User: The target is large ribosomal subunit protein uL29c from Florideophyceae: MALPIIAEIQNLEYKEIQEKIIELKKEIFNLKLKQATRQSIKPHIFKHKKHMLCQLLTVEHNMNLKNDLIQ

The starting binder is an antibody Fv: VH: EVQLVQSGAEVKKPGESLKISCKGSGYTFTSYPIGWVRQMPGKGLEWMGIINPSKSNTRYSPSFQGQVTISADKSITTAYLQWSSLKASDTAMYYCARGKGLQFIAYWGQGTLVTVSS VL: DIVMTQTPLSSPVTLGQPASISCRSSQSLLDNLGGAGPSWLQQRPGQPPRLLIYDASYRASGVPDRFSGSGAGTDFTLKISRVEAEDVGVYYCMQDNQLPFTFGGGTKVEIK

A model of the two together, with the target as the first chain:
């Protein structure tokens, strides 16, 4: 969960970031279903995926703010 | 594949107008600003300005404000750099550039050589 | 405007030896949008510039690991650990942190 993960994401196209966000949301949803049906899940994987989603959303937001500087 | 393809070399006389182009392909054109960079013969790189094609908003370097016009036509995914009256000092290589991720300048066009001489 | 000052202007290097290029900004390049440093560009003879390093230290895709960037605040360095013939060209540091975007004056790397 280090700076290399954020740096790697910072080098992605908009489309790639958006695709990864959708994929992670699906994975997190599946883990929530397992949790709600009392199936075993590894808690560190759930926290890791939420952290990755947060990083992707932050980079997407910052790209939008960056483009607004030209206004 | 992201590509920026610029129009061909130009040979002009002082006082003539000129419009050079930069066609973007392989990406959503309106999602990324396009910048223009000048390189005079044997010299370094100079940022000229940038356009956000979705709103046609432009920002110019103070050195180029009023000297050139940057525009875009999003229907053909093309940005433009134009002069109303060329000077011999406009002789240079001109590049367009697009950002990647959080960078404004990452992909480069091949360059357009503009030669202005009597 | 942020002034980017590069040294040296020229760096003649023996093949296989290291090269080091310095860039100093007139203001800190830290910002709140995740940017913390300059980009480094390579321009081989007769070619357009190419992004090597972004945000002071991260290599762009396809850039060999003999290129490394470092620094923070106002002092930045590009290093080539072992110069190869294909590394001949002019290297620029550049900030796109605030408008107007600005370049360093360039450093010519050449084989002696």
């Amino acid at each position: 969960m280090a700076l290399p993960i954020i740096a790697e994401i910072q080098n992605l196209e908009y489309k790639e970031i958006q695709e990864k966000i959708i994929e992670l949301k699906k994975e997190i949803f599946n883990l929530k279903l397992k949790q709600a049906t009392r199936q075993s899940i590894k808690p560190h994987i759930f926290k890791h995926k939420k952290h990755m989603l947060c990083q992707l959303l932050t980079v997407e937001h910052n790209m939008n703010l960056k483009n607004d500087l030209i206004q | 594949e992201v590509q920026l393809v610029q129009s061909g070399a130009e040979v002009k006389k002082p006082g003539e107008s000129l419009k050079i182009s930069c066609k973007g392909s392989g990406y959503t054109f309106t999602s990324y600003p396009i910048g223009w960079v000048r390189q005079m013969p044997g010299k370094g790189l100079e940022w000229m300005g940038i356009i956000n094609p979705s709103k046609s908003n432009t920002r110019y370097s103070p050195s180029f404000q009023g000297q050139v016009t940057i525009s875009a036509d999003k229907s053909i995914t093309t940005a433009y750099l134009q002069w109303s009256s060329l000077k011999a000092s406009d002789t240079a290589m001109y590049y367009c550039a697009r950002g990647k991720g959080l960078q404004f300048i990452a992909y480069w066009g091949q360059g357009t050589l503009v030669t202005v001489s009597s | 405007d942020i002034v980017m000052t590069q040294t040296p202007l020229s760096s003649p290097v023996t093949l296989g030896q290291p090269a080091s290029i310095s860039c100093r900004s007139s203001q800190s390049l830290l910002d709140n949008l995740g940017g913390a440093g300059p980009s480094w560009l390579q321009q081989r003879p007769g070619q357009p510039p190419r992004l090597l390093i972004y945000d002071a230290s991260y290599r762009a895709s396809g850039v060999p690991d003999r290129f490394s960037g470092s620094g923070a605040g106002t002092d930045f360095t590009l290093k080539i650990s072992r110069v190869e013939a294909e590394d001949v060209g002019v290297y620029y540091c550049m900030q796109d942190n605030q408008l107007p975007f600005t370049f360093g004056g360039g450093t010519k790397v050449e084989i002696k």

Where do they meet?

Expert: The site joins two mostly helical stretches of the target, A7 to E16 and N62 to Q71. Binder residues are marked HC or LC for heavy or light chain and numbered sequentially along each; unmarked residues are the target's. All structures and binding effects here are computed, not measured.

User: Characterise the binding outcome of L to Y at HC position 102 with L to V at LC position 33.

Expert: HC L102 rests against N62 and M63, and its backbone hydrogen-bonds to Q10 and K66. LC L33 contacts N62, L65 and K66. Predicted binding is impaired, so the starting design remains the parent. No reliable pose emerges, and neither mutation can be blamed alone.

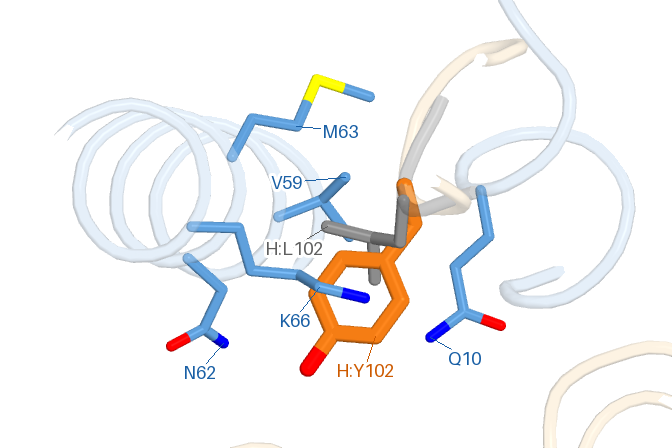
L to Y at HC position 102, old side chain gray and new orange, with target residues including Q10, N62, M63 and K66 in blue. The close-ups each come from a single predicted structure, whose polar contacts are dashed; the text goes by what most predictions agree on, which may be fewer bonds.

User: Tell me whether the variant with K to R at HC position 100 gains or loses affinity.

Expert: This CDR-H3 lysine lies against N11. The variant gains predicted affinity and becomes the parent. Arginine keeps that contact, hydrogen-bonds to the N11 backbone and forms salt bridges with E13 and E16. Its broad guanidinium group probably spans the acidic patch better than lysine's single amine.

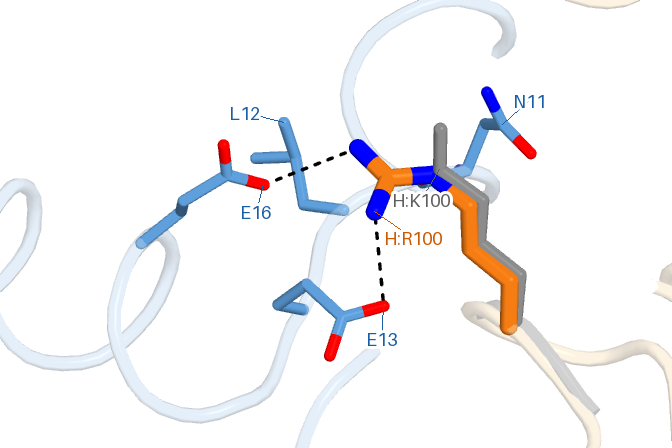
K to R at HC position 100, with N11, E13 and E16.

User: If K to P at HC position 55 goes in, is the complex more or less stable?

Expert: This CDR-H2 lysine only grazes Q71. The complex is predicted to be much less stable, and no dependable pose is found. So faint a contact cannot explain that; proline may distort the loop.

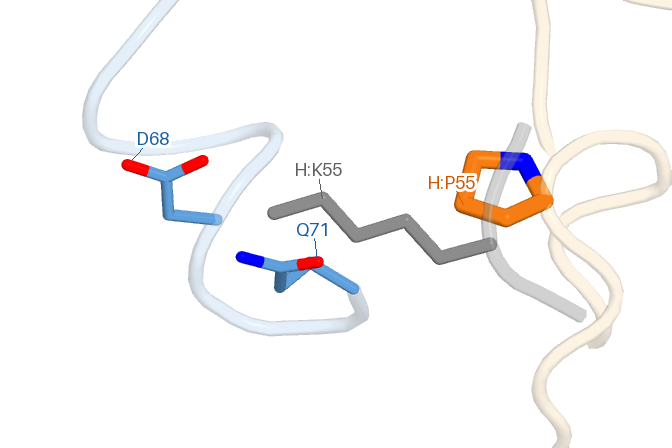
K to P at HC position 55, with D68 and Q71.

User: Characterise the outcome of P to N at HC position 33.

Expert: This CDR-H1 proline sits against N67 and I70. Modelled binding is severely impaired. The variant cannot be placed reliably, but a flexible, polar residue plausibly makes a poor substitute for a rigid ring beside the nonpolar I70.

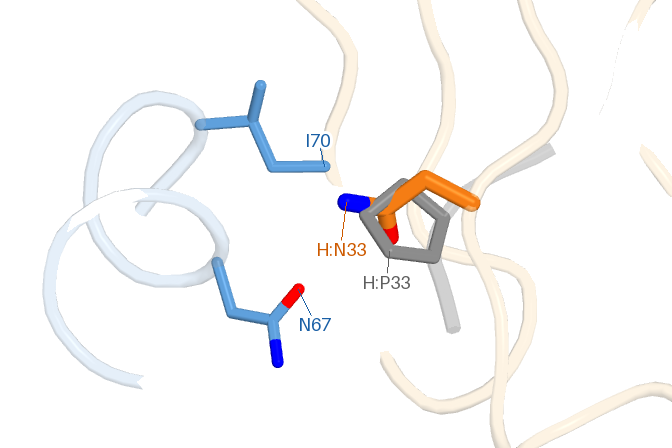
P to N at HC position 33, with N67 and I70.

User: Does Q to R at HC position 103 gain or lose affinity?

Expert: In the parent, this CDR-H3 glutamine has no lasting contact with the target. The variant gains computed affinity, and the mutation is carried forward. Arginine ends up near K66, another positive charge, so the contacts do not explain the gain.

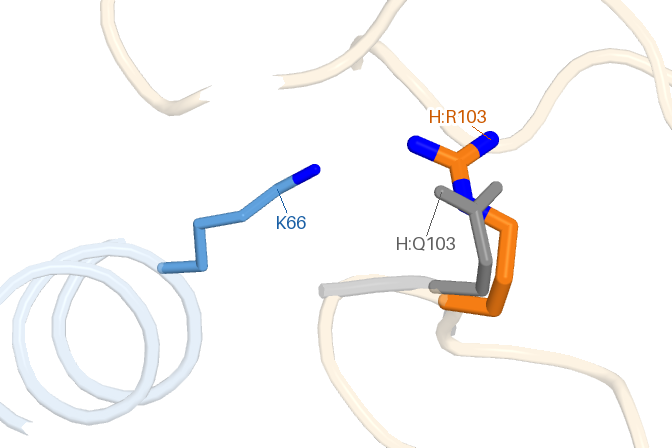
Q to R at HC position 103, with K66.

User: With L to Q at LC position 33, is the complex more or less stable?

Expert: This CDR-L1 leucine covers N62, L65 and K66. The prediction is a far less stable complex. Glutamine retains only N62, and the backbone hydrogen bond from HC L102 to K66 disappears. An amide probably suits L65 and the hydrocarbon stem of K66 poorly.

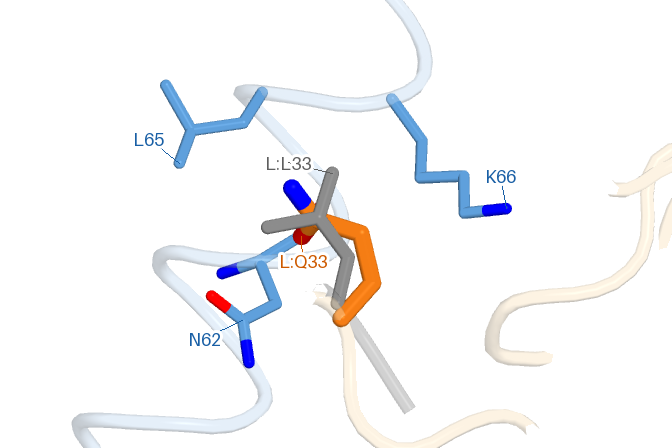
L to Q at LC position 33, with N62, L65 and K66.

User: Describe binding after Y to K at HC position 32.

Expert: This CDR-H1 tyrosine leans on Y14 and hydrogen-bonds to E13 and the Y14 backbone. Binding is predicted to weaken. Lysine finds no stable partner, and HC S31 also loses its contact with Y14. A positive charge near E13 apparently cannot replace the ring and its hydroxyl.

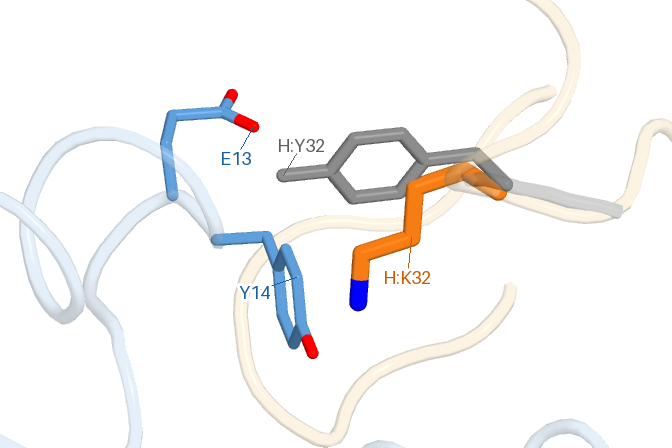
Y to K at HC position 32, with E13 and Y14.

User: Tell me whether P to L at HC position 33 gains or loses affinity.

Expert: The parent's proline touches N67 and I70. The variant loses predicted affinity. Leucine reaches both residues, but LC L33 comes away from L65. Taken with the asparagine result, this suggests that proline's compact shape or rigidity matters beyond being nonpolar.

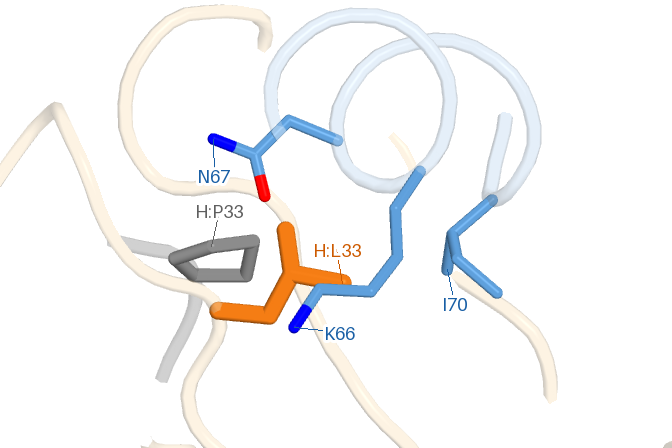
P to L at HC position 33, with K66, N67 and I70.

User: Does L to N at LC position 33 make the complex more or less stable?

Expert: The leucine lies along N62, L65 and K66. The modelled complex is less stable. Asparagine merely brushes Q10 and N62, and a salt bridge between LC D31 and K66 is lost. Like glutamine, it seems too polar for this face of the helix.

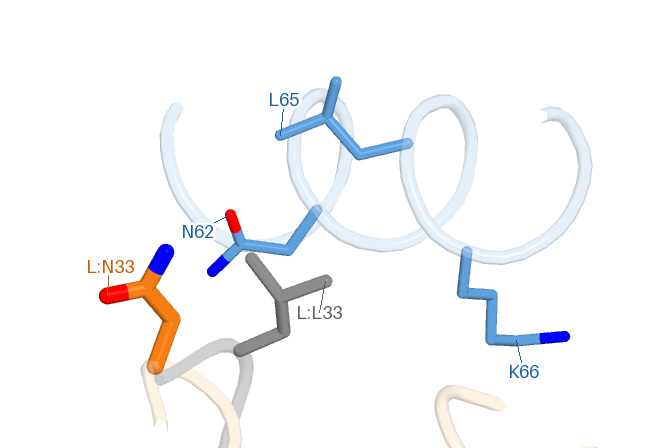
L to N at LC position 33, with N62, L65 and K66.

User: Characterise L to M at HC position 102 together with G to L at LC position 34.

Expert: HC L102 contacts Q10, N62, M63 and K66, while LC G34 scarcely reaches Q10. Predicted binding improves, and both mutations join the parent. Methionine keeps those contacts and the backbone bond to Q10, and LC L34 settles against K66. However, K66 loses its hydrogen bond to the HC 102 backbone and its salt bridge with LC D31. Added nonpolar contact may outweigh those losses, though neither mutation can be credited separately.

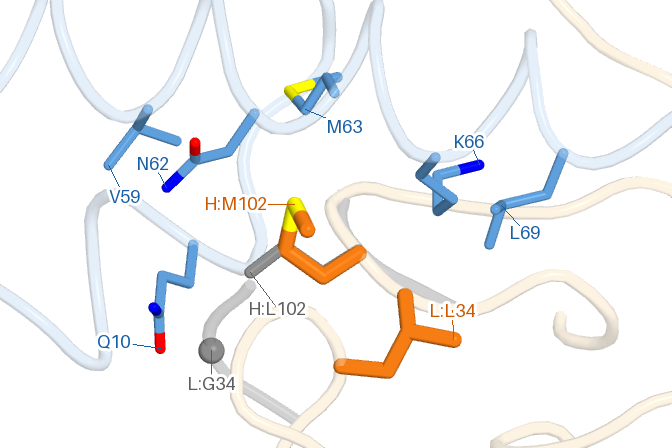
L to M at HC position 102 and G to L at LC position 34, with Q10, N62, M63 and K66.

User: Is affinity gained or lost with Y to W at HC position 32?

Expert: The tyrosine touches and hydrogen-bonds to both E13 and Y14. Computed affinity falls. Tryptophan meets Y14 and M63 but makes neither hydrogen bond. HC Y107 gains a bond to E13, while HC R59 leaves I70. As with lysine, losing the well-placed hydroxyl is a likely cost.

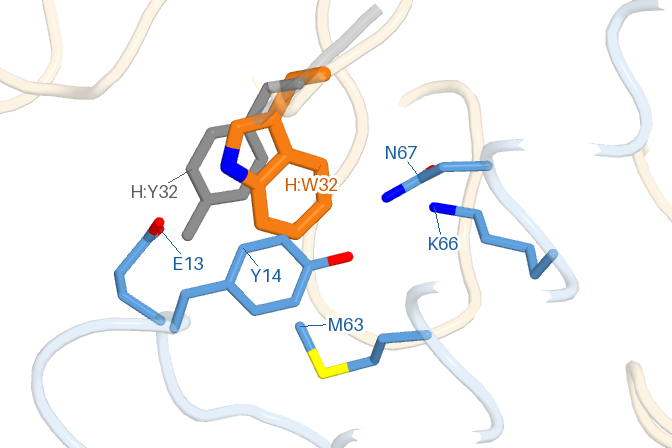
Y to W at HC position 32, with E13, Y14 and M63.

User: If F to P at HC position 104 goes in, is the complex more or less stable?

Expert: This CDR-H3 phenylalanine presses on K66 and I70. The complex is expected to be much less stable. Proline keeps only K66, LC L33 loses L65 and K66, and HC S31 loses its bond to N67. New polar contacts elsewhere, to K66 and D68, do not compensate. Removing the ring and constraining the backbone probably shifts the wider interface.

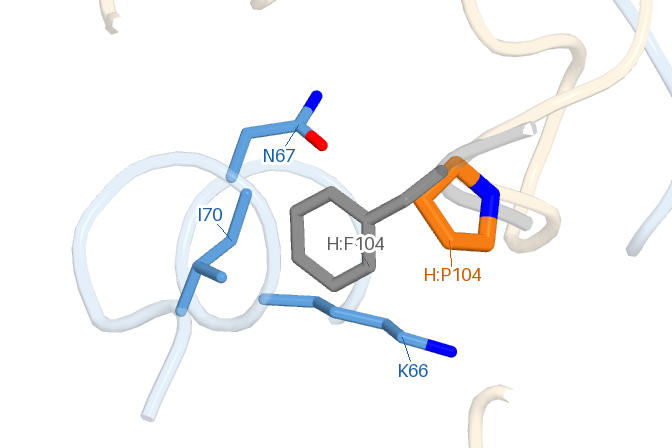
F to P at HC position 104, with K66, N67 and I70.

User: Characterise the outcome of G to Y at HC position 101.

Expert: This CDR-H3 glycine lightly touches Q10, N11, L12, M63 and K66. Predicted binding is greatly impaired. Tyrosine lies against N11, but HC R100 loses its N11 hydrogen bond and E13 salt bridge, even as other residues gain contacts with K66 and L69. There is probably too little room for a ring between the target's two stretches.

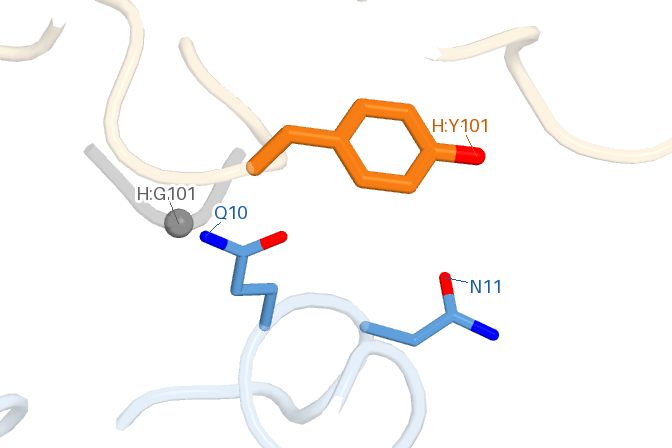
G to Y at HC position 101, with Q10 and N11 and the old binder laid onto the new pose.

User: Does S to V at HC position 31 gain or lose affinity?

Expert: This CDR-H1 serine touches Y14, and its backbone hydrogen-bonds to N67. The variant loses modelled affinity. Valine preserves both interactions, so the contacts leave the loss unexplained.

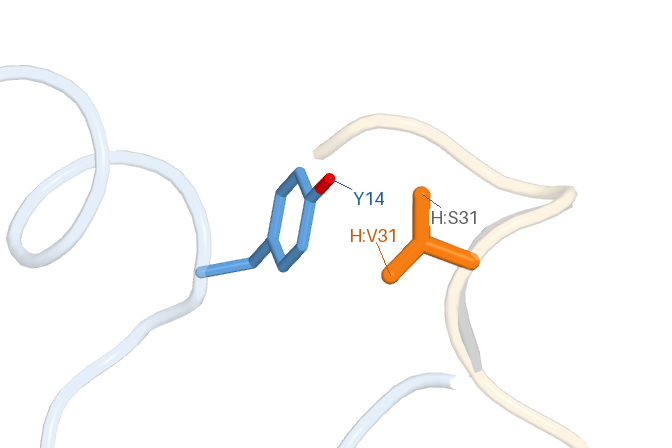
S to V at HC position 31, with Y14.

User: With L to F at LC position 99, is the complex more or less stable?

Expert: This CDR-L3 leucine contacts I70. Predicted stability is about equal, and the parent is kept. Phenylalanine meets L69 instead. Gains elsewhere, including HC N57 against I70 and a salt bridge from HC K55 to D68, may offset HC R59 leaving I70 and LC L33 leaving K66.

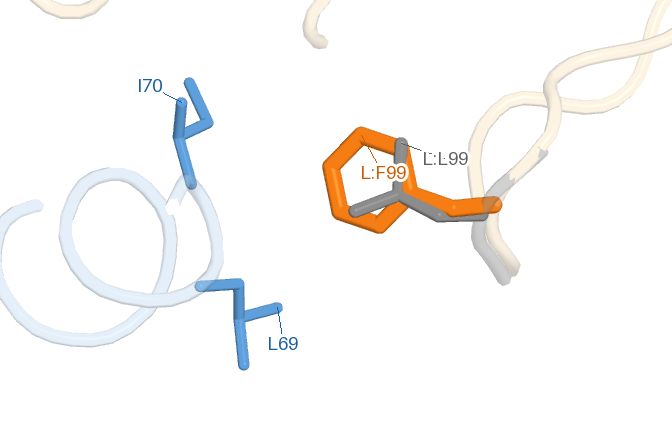
L to F at LC position 99, with L69 and I70.

User: Which design is best overall?

Expert: It combines K to R at HC position 100, L to M at HC position 102, Q to R at HC position 103 and G to L at LC position 34. Its predicted binding is far better than the starting design's, with moderate confidence in the modelled interface.

Its sequence is: VH: EVQLVQSGAEVKKPGESLKISCKGSGYTFTSYPIGWVRQMPGKGLEWMGIINPSKSNTRYSPSFQGQVTISADKSITTAYLQWSSLKASDTAMYYCARGRGMRFIAYWGQGTLVTVSS VL: DIVMTQTPLSSPVTLGQPASISCRSSQSLLDNLLGAGPSWLQQRPGQPPRLLIYDASYRASGVPDRFSGSGAGTDFTLKISRVEAEDVGVYYCMQDNQLPFTFGGGTKVEIK

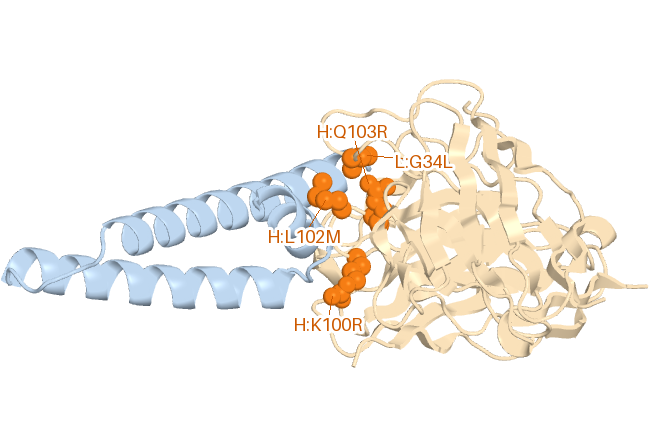
The whole final complex, target pale blue and binder pale orange, with side chains that differ from the start as orange spheres.

User: What does this target want from a binder?

Expert: Around E13, Y14 and E16, the predictions favor well-placed polar groups: arginine at HC 100 alongside HC R98 for salt bridges, tyrosine at HC 32 for hydrogen bonds, and serine over valine at HC 31. From N62 to I70, they favor nonpolar contact from proline at HC 33, phenylalanine at HC 104, leucine at LC 33, and HC M102 paired with LC L34. They also prefer arginine at HC 103, for unclear reasons, and accept leucine or phenylalanine at LC 99.

They argue against amides at LC 33, a bulky replacement for HC G101, proline at HC 55 or HC 104, and trading HC Y32 for charge or a larger ring.